# Designing a minibinder against a replication protein

The target was a replication protein from Pseudomonadota.

Target sequence: MRDYAKVSPRFWLGETGRELRKAGAEAQVVAFYLMTSPHANMLGLYYLPVLYLAHETGLGLEGASKGLKRAVEAGFCSYDHDAEMVWVHEMAAWQVGETLKPGDNRCAGVRNEYASLPENAFLSAFYDRYKTDFHLDVEAE

Starting binder sequence: VDAEVTPEEARLIAARPGRHRSTDPNGRPRRRRFSEATYAREYQYIIDNPDLRRDLLAQLRAR

Predicted starting complex, target first:
């Protein structure tokens, strides 16, 4: 578990922050929880059953489900109900960096973390979003 | 070990959806199992949180 998580103050000022304000307080609590969750990884694509979210936020199952749905609609994240995986779309950029040089030691760490992910609907989308920034294809299939 | 967790409950917790294997038609394993470290961490989290554990077990038993 990480000792802390990085959250940019600009989160509140961008388009996603504005959309979350429109979506309501439950969506904002869920979004902030997802960025700081003890279950998160450096990629922001991680296993999080809705029951965990409900217990950790105190929203209850209905409130957590509604907040998560609204956060998805606001464009903050995506959720795979079958795999119980959440993808916070920009979290890898916030936690690792927006772009890494090909020789950056962190590229191997990112590739290893991605390779360890359980099956979920967002593997291809994550790869497409970050392939160039993190050089995910160096040990290409 | 939590003395309040039965062997059946421990098995239900351990068999959560994120642990399912899949194979393609040629028998080759698909990517995607939890690592043993991830499995152990998730299991311990559930054991340590009785209210969450009760709700989770209710969901798993309804399957």
């Amino acid at each position: 578990m990480r000792d802390y998580a990085k959250v940019s103050p600009r989160f509140w000022l961008g388009e996603t922050g504005r959309e979350l304000r429109k979506a309501g307080a439950e969506a904002q609590v869920v979004a902030f929880y997802l960025m700081t969750s003890p279950h998160a990884n450096m990629l922001g694509l991680y296993y999080l059953p809705v029951l965990y979210l409900a217990h950790e936020t105190g929203l209850g199952l209905e409130g957590a489900s509604k907040g998560l749905k609204r956060a998805v609609e606001a464009g903050f994240c995506s959720y795979d109900h079958d795999a119980e995986m959440v993808w916070v779309h920009e979290m890898a950029a916030w936690q690792v960096g927006e772009t890494l040089k090909p020789g950056d030691n962190r590229c191997a760490g990112v590739r290893n973390e991605y390779a360890s992910l359980p099956e979920n609907a967002f593997l291809s989308a994550f790869y497409d979003r970050y392939k160039t920034d993190f050089h995910l294809d160096v040990e290409a299939e | 070990v939590d003395a309040e967790v039965t062997p059946e409950e421990a098995r239900l917790i351990a068999a959560r959806p994120g642990r399912h294997r899949s194979t393609d038609p040629n028998g080759r394993p698909r990517r995607r199992r939890f690592s043993e470290a991830t499995y152990a961490r998730e299991y311990q989290y559930i054991i340590d949180n009785p209210d969450l554990r009760r709700d989770l077990l209710a969901q798993l038993r309804a399957r």

All structures and effects described here came from computation, and none was measured experimentally.

## The binder's first helix and its neighbors

Trial 1 changed the binder's arginine 33 to glycine and glutamate 42 to histidine, and predicted binding rose. The starting design had no reliable placement on the target. Now the loop residue Gly33 made a backbone-to-backbone hydrogen bond with target Ser116, while His42, on the second helix, lay against target Tyr47 and Tyr52 and hydrogen-bonded to the latter. Glycine may have let the backbones approach, and a ring suits a tyrosine surface, but the contributions could not be separated. This design became the incumbent.

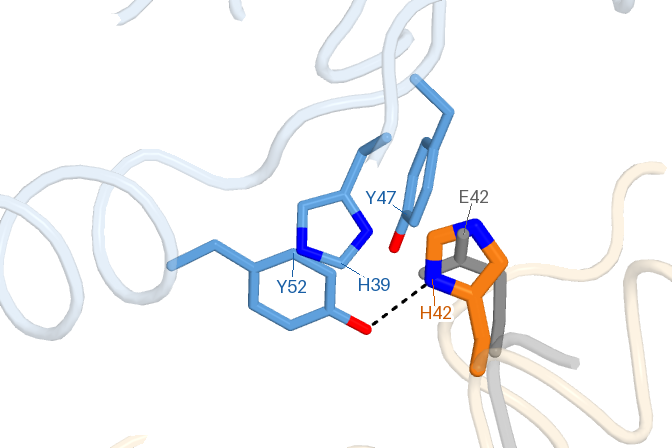
Glutamate 42 to histidine, with the old side chain gray, the new one orange, and target His39, Tyr47 and Tyr52 blue. Dashes in these pictures mark polar contacts in a single prediction; the text counts only contacts that most of the models share.

With arginine 16 to tyrosine applied in trial 2, modelled binding was greatly enhanced. Arg16, on the first helix, had formed a salt bridge with target Glu84 and a backbone hydrogen bond to target Tyr47. The tyrosine rested against target Pro49 and Glu84 and hydrogen-bonded to the glutamate, while binder Arg19 gained a bond to the backbone of target Ala83. The ring probably added packing while keeping a polar link to the acid. The mutation was kept.

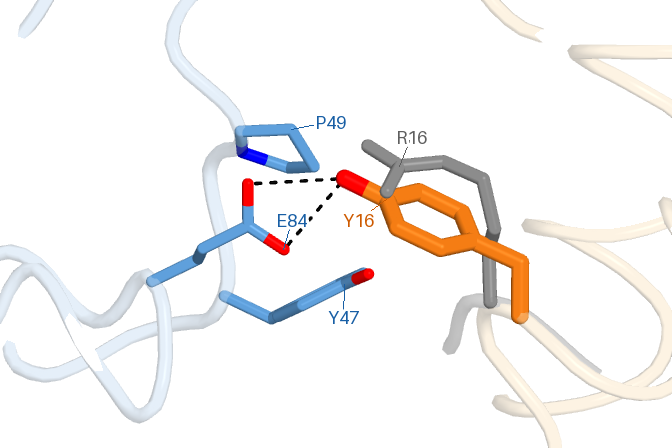
Arginine 16 to tyrosine, beside target Tyr47, Pro49 and Glu84.

In trial 3, histidine 20 to lysine with leucine 52 to threonine strongly disfavored predicted binding. His20, on the first helix, had nestled among target Tyr47, Ala83 and Pro118 and hydrogen-bonded to the Ala83 backbone. Leu52, on the third helix, had covered target Leu51, Tyr52 and His55. The mutant could not be placed with confidence, perhaps because separate patches were disturbed at once, and the incumbent stayed.

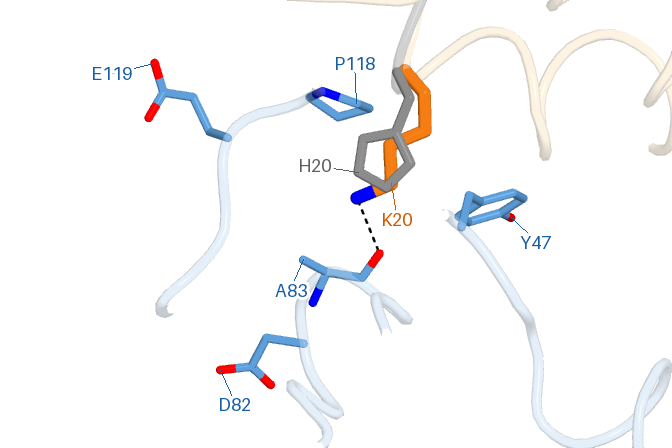
Histidine 20 to lysine, with target Tyr47, Asp82, Ala83, Pro118 and Glu119.

For trial 4, arginine 32 to tryptophan and glycine 33 to methionine, the takeaway was that computed binding deteriorated sharply. Arg32 had reached from the loop to hydrogen-bond with the backbone of target Tyr114, Ala115 and Leu117 and form a salt bridge with Glu119. Tryptophan, lacking that charge and fan of donors, found no lasting contact. Met33 leaned on target Pro118 in place of the Ser116 bond, and binder Tyr16 and Arg19 also lost contacts. Neither mutation was retained.

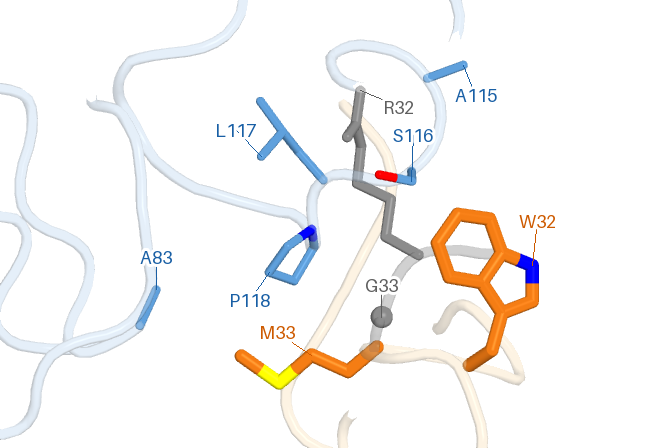
Arginine 32 to tryptophan and glycine 33 to methionine, with the old binder overlaid on the new pose, near target Ala83 and Ala115 through Pro118.

Trial 5, proline 17 to isoleucine and threonine 23 to valine, was favorable for predicted binding. Pro17 had only grazed target Tyr47, whereas isoleucine settled against it. Binder Tyr16 gained a hydrogen bond to that tyrosine and left target Pro49. Position 23, in the loop, made no consistent contact either way, so Ile17 seemed the likelier contributor, though it was not tested alone. Both mutations entered the incumbent.

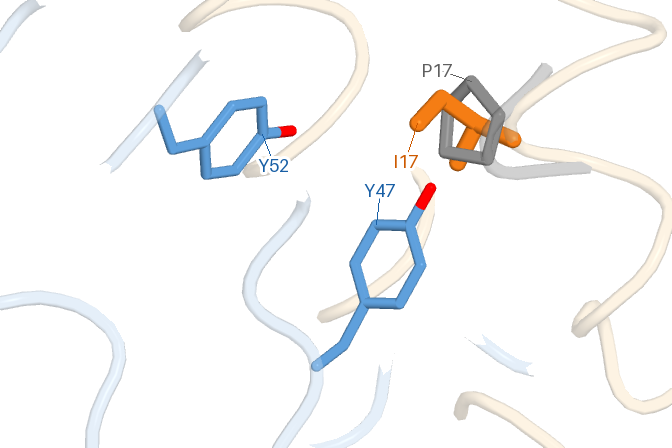
Proline 17 to isoleucine, with target Tyr47 and Tyr52.

Trial 6 tried arginine 19 to tyrosine and histidine 42 to tyrosine, and binding dropped steeply in the model. Arg19, on the first helix, had hydrogen-bonded to the backbone of target Asp82 and formed a salt bridge with Glu84, but Tyr19 merely brushed Asp82. Tyr42 still lay against target Tyr47 and Tyr52, without histidine's hydrogen bond. Contacts elsewhere were both gained and lost. The missing polar interactions plausibly drove the decline, and the pair was discarded.

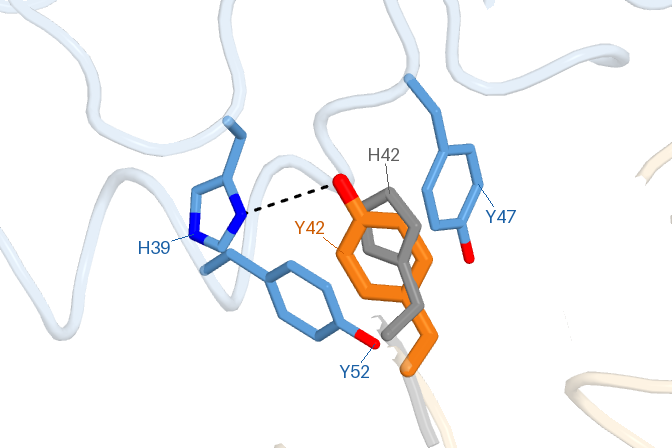
Histidine 42 to tyrosine, with target His39, Tyr47 and Tyr52.

With arginine 19 to proline alone in trial 7, expected binding was reduced. Proline kept no hold on target Asp82 or Glu84, and binder Tyr16 traded its bond to target Tyr47 for contact with Pro49. This suggested that the acidic patch suited arginine, although proline may also have strained the helix. Arg19 stayed.

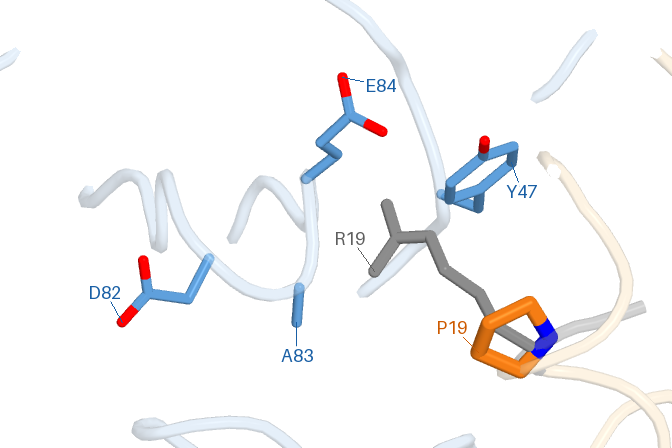
Arginine 19 to proline, near target Tyr47, Asp82, Ala83 and Glu84.

## The third helix and the loops

In trial 8, leucine 52 to isoleucine disfavored predicted binding and was not kept. Isoleucine still met target Tyr52 and His55 but no longer reached Leu51. Since these side chains have similar size and hydrophobicity, shape was the likely difference: leucine branches farther from the backbone and apparently spanned the patch better.

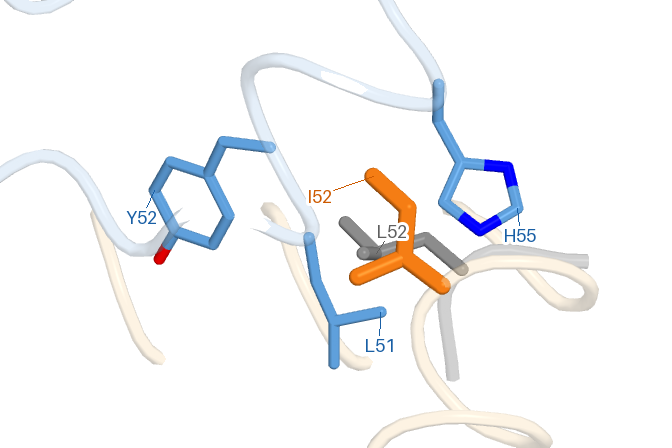
Leucine 52 to isoleucine, with target Leu51, Tyr52 and His55.

The result of trial 9, arginine 19 to glutamate with leucine 52 to proline, was a large deterioration in modelled binding. Glu19 made no stable contact, as might be expected of an acid near target Asp82 and Glu84. Pro52 retained only target His55. Binder Asp55 and Gln59 also came away from target Leu51, and binder Asn49 lost its bond to His55, consistent with proline distorting the third helix. The incumbent stood.

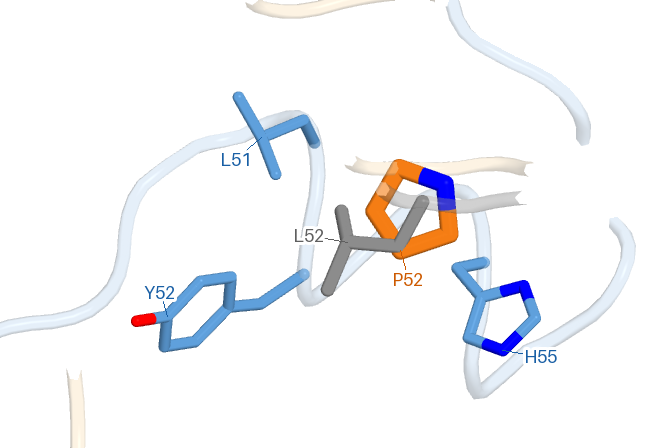
Leucine 52 to proline, with target Leu51, Tyr52 and His55.

Trial 10, arginine 32 to phenylalanine and histidine 42 to isoleucine, was highly unfavorable for computed binding. Phenylalanine did sit against target Tyr114, Ala115, Pro118 and Leu123, but could not supply arginine's hydrogen bonds or salt bridge. Ile42 kept target Tyr47 and lost Tyr52, and binder Ile17, Arg19 and Gly33 lost contacts too. Nonpolar packing seemed a poor substitute for the polar interactions, and both mutations were dropped.

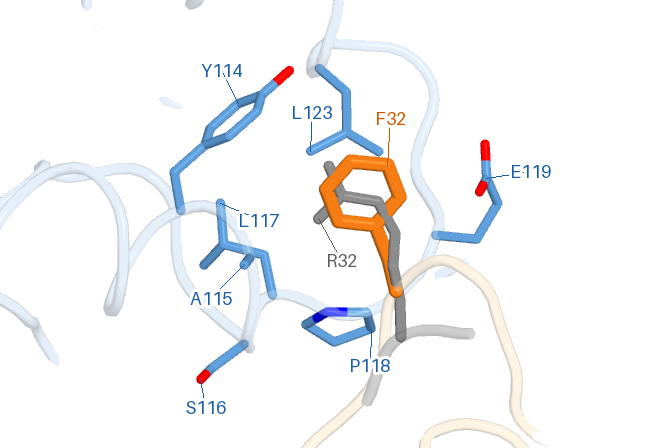
Arginine 32 to phenylalanine, with target Tyr114 through Glu119 and Leu123.

Trial 11 tried asparagine 49 to threonine, and predicted binding held about steady. This residue, in the loop before the third helix, exchanged a hydrogen bond to target His55 for packing against it. The trade appeared roughly even, and the incumbent kept Asn49.

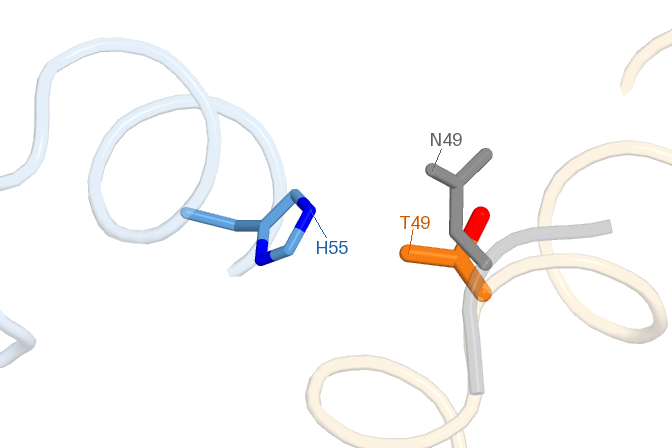
Asparagine 49 to threonine, beside target His55.

With alanine 3 to glycine in trial 12, modelled binding was essentially maintained. Neither residue, in the loop near the binder's amino terminus, engaged the target consistently, so there was probably little to gain or lose. Ala3 remained.

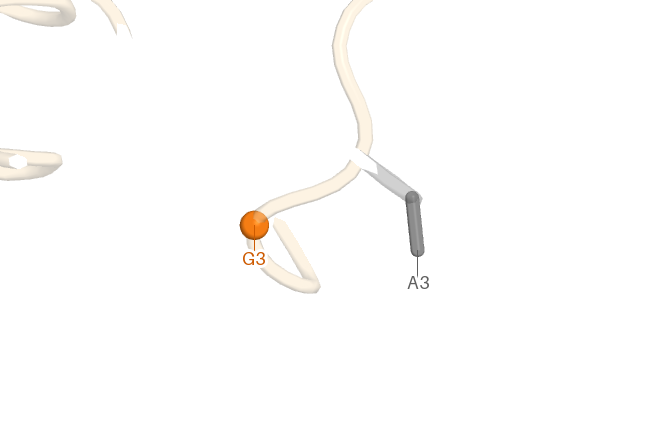
Alanine 3 to glycine, with the old binder overlaid on the new pose and no target residue near enough to draw.

In trial 13, arginine 31 to proline had a roughly neutral influence on predicted binding and was not adopted. Both residues only skimmed target Ala115. Unlike its loop neighbor Arg32, this arginine apparently contributed little.

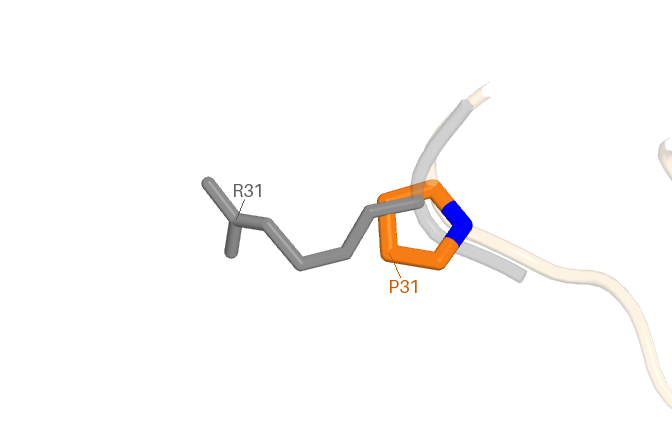
Arginine 31 to proline, with no target residue close enough to show.

For trial 14, leucine 52 to lysine and leucine 56 to tyrosine, computed binding deteriorated greatly. Lys52 kept target His55 and formed a salt bridge with target Glu56, but gave up Leu51 and Tyr52. Farther along the third helix, binder Tyr56 preserved leucine's contact with target Leu51, reached Pro49 and hydrogen-bonded to Tyr47. Meanwhile binder Tyr16 and Ile17 lost their interactions with that same tyrosine, and binder Asp55 replaced Asn49 in bonding to target His55. The new polar contacts apparently did not repay the lost packing, and the incumbent was unchanged.

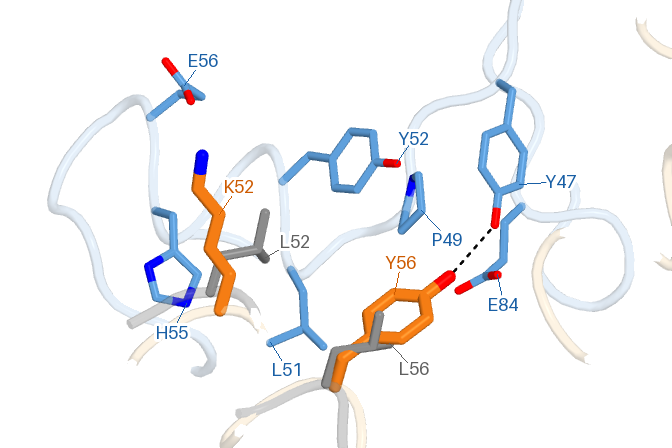
Leucine 52 to lysine and leucine 56 to tyrosine, with target Tyr47, Pro49, Leu51, Tyr52, His55, Glu56 and Glu84.

## Around target Tyr47 and Pro118

Trial 15, isoleucine 17 to leucine and glycine 33 to arginine, was very unfavorable for predicted binding. Leu17 lay against target Tyr47 as isoleucine had, and binder Arg19 gained a hydrogen bond there. Arg33, however, lost the backbone bond to target Ser116 and made only glancing contact with Ser116, Leu117 and Pro118. Methionine had lost the same bond, suggesting that it needed glycine's small size or flexibility, although position 33 was never changed alone. The pair was rejected.

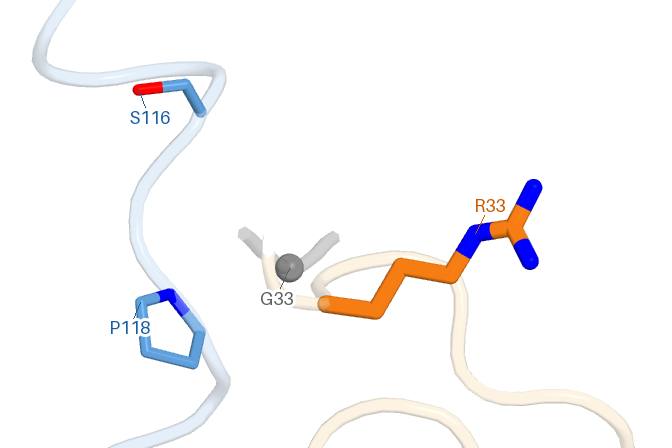
Glycine 33 to arginine, with target Ser116 and Pro118.

Trial 16 tried tyrosine 16 to serine and histidine 20 to valine, and modelled binding fell sharply. Serine scarcely reached target Tyr47 and Glu84, to which tyrosine had hydrogen-bonded. Valine kept none of histidine's contacts with target Tyr47, Ala83 and Pro118, and binder Arg19 lost its salt bridge. Both replacements were probably too short to bridge from the first helix to the target, and neither was kept.

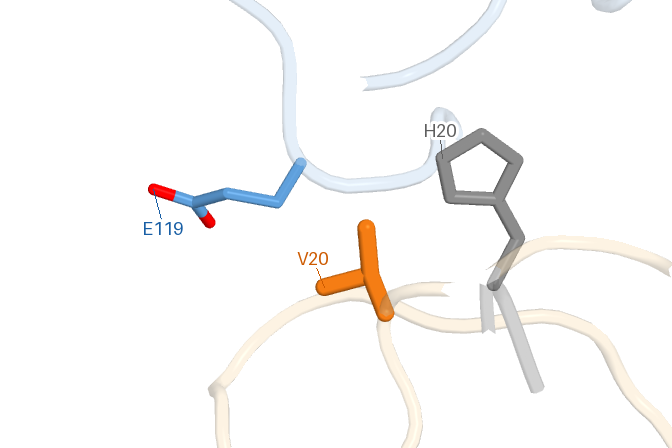
Histidine 20 to valine, with the old binder overlaid on the new pose and target Glu119 drawn.

With phenylalanine 34 to methionine and isoleucine 46 to alanine in trial 17, expected binding was reduced. The loop residue Phe34 had touched both target Tyr47 and Pro118, whereas methionine held only Tyr47. On the second helix, Ala46 lost isoleucine's contact with target Tyr52. Binder Ile17, Arg19 and His42 also lost interactions, suggesting a general loosening, and the incumbent stayed.

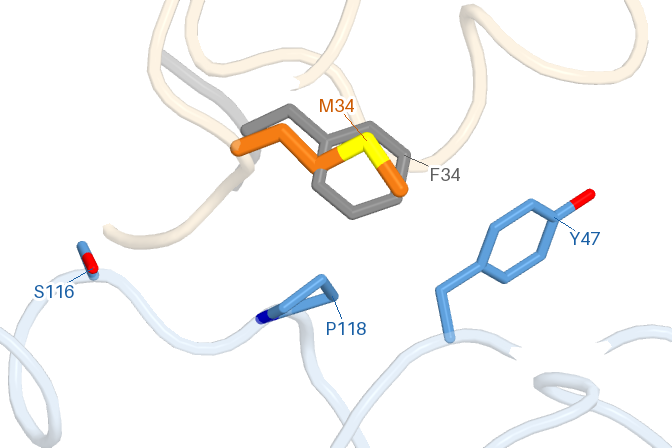
Phenylalanine 34 to methionine, with target Tyr47, Ser116 and Pro118.

In trial 18, phenylalanine 34 to leucine disfavored predicted binding and was set aside. Leucine met target Tyr47 and Pro118 just as phenylalanine had, so the contacts alone did not explain the result. A broad, flat ring may simply have fitted better.

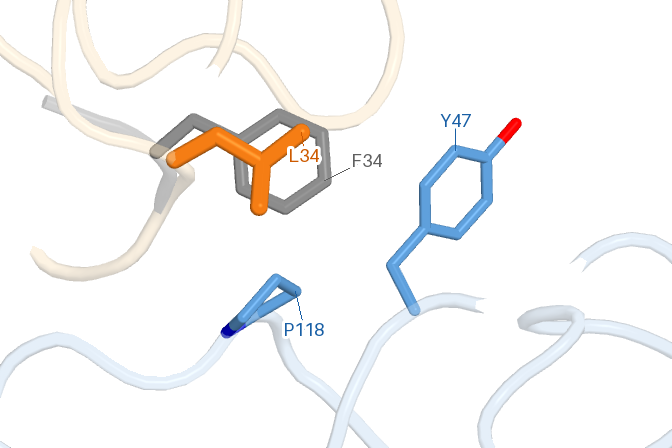
Phenylalanine 34 to leucine, with target Tyr47 and Pro118.

## The whole interface

The best design overall was the incumbent from trial 5, predicted to bind far better than the start. It carried arginine 16 to tyrosine, proline 17 to isoleucine, threonine 23 to valine, arginine 33 to glycine and glutamate 42 to histidine.

Final binder sequence: VDAEVTPEEARLIAAYIGRHRSVDPNGRPRRRGFSEATYARHYQYIIDNPDLRRDLLAQLRAR

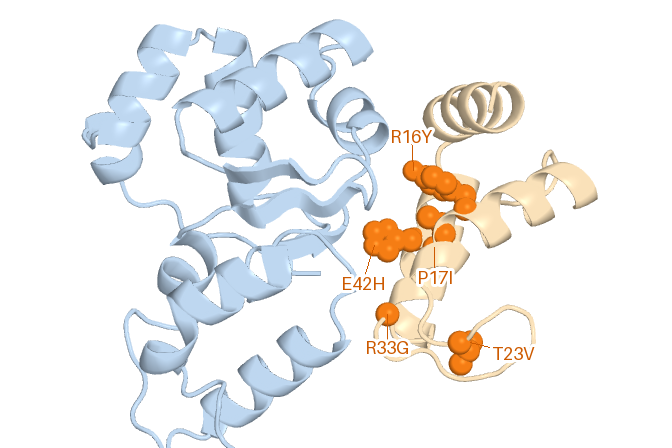
The final complex, with the target pale blue, the binder pale orange, and side chains differing from the start as orange spheres.

The predictions favored a binder that surrounded target Tyr47 and Tyr52 with rings and hydrophobic side chains. That meant hydrogen-bonding rings at binder positions 16, 20 and 42 (tyrosine, histidine and histidine), phenylalanine at 34, and aliphatic bulk at 17 and 46. Leucine at 52 extended the packing to target Leu51 and His55. Binder Tyr45, Asp55 and Gln59 also lined the interface but were never varied.

They also favored arginine at 19, facing target Asp82 and Glu84, and arginine at 32 with glycine at 33, engaging the target from Tyr114 to Glu119. Positions 3, 31 and 49 tolerated the substitutions tried. The changes to avoid were proline in the contacting helices, shorter side chains at 16, 20 and 46, bulk at 33, polar residues at 52, and aromatic replacements for the anchoring arginines. The preferences for Tyr16, Arg19, Phe34 and Leu52 were backed by single mutations, while the rest were inferred from paired changes and their contacts.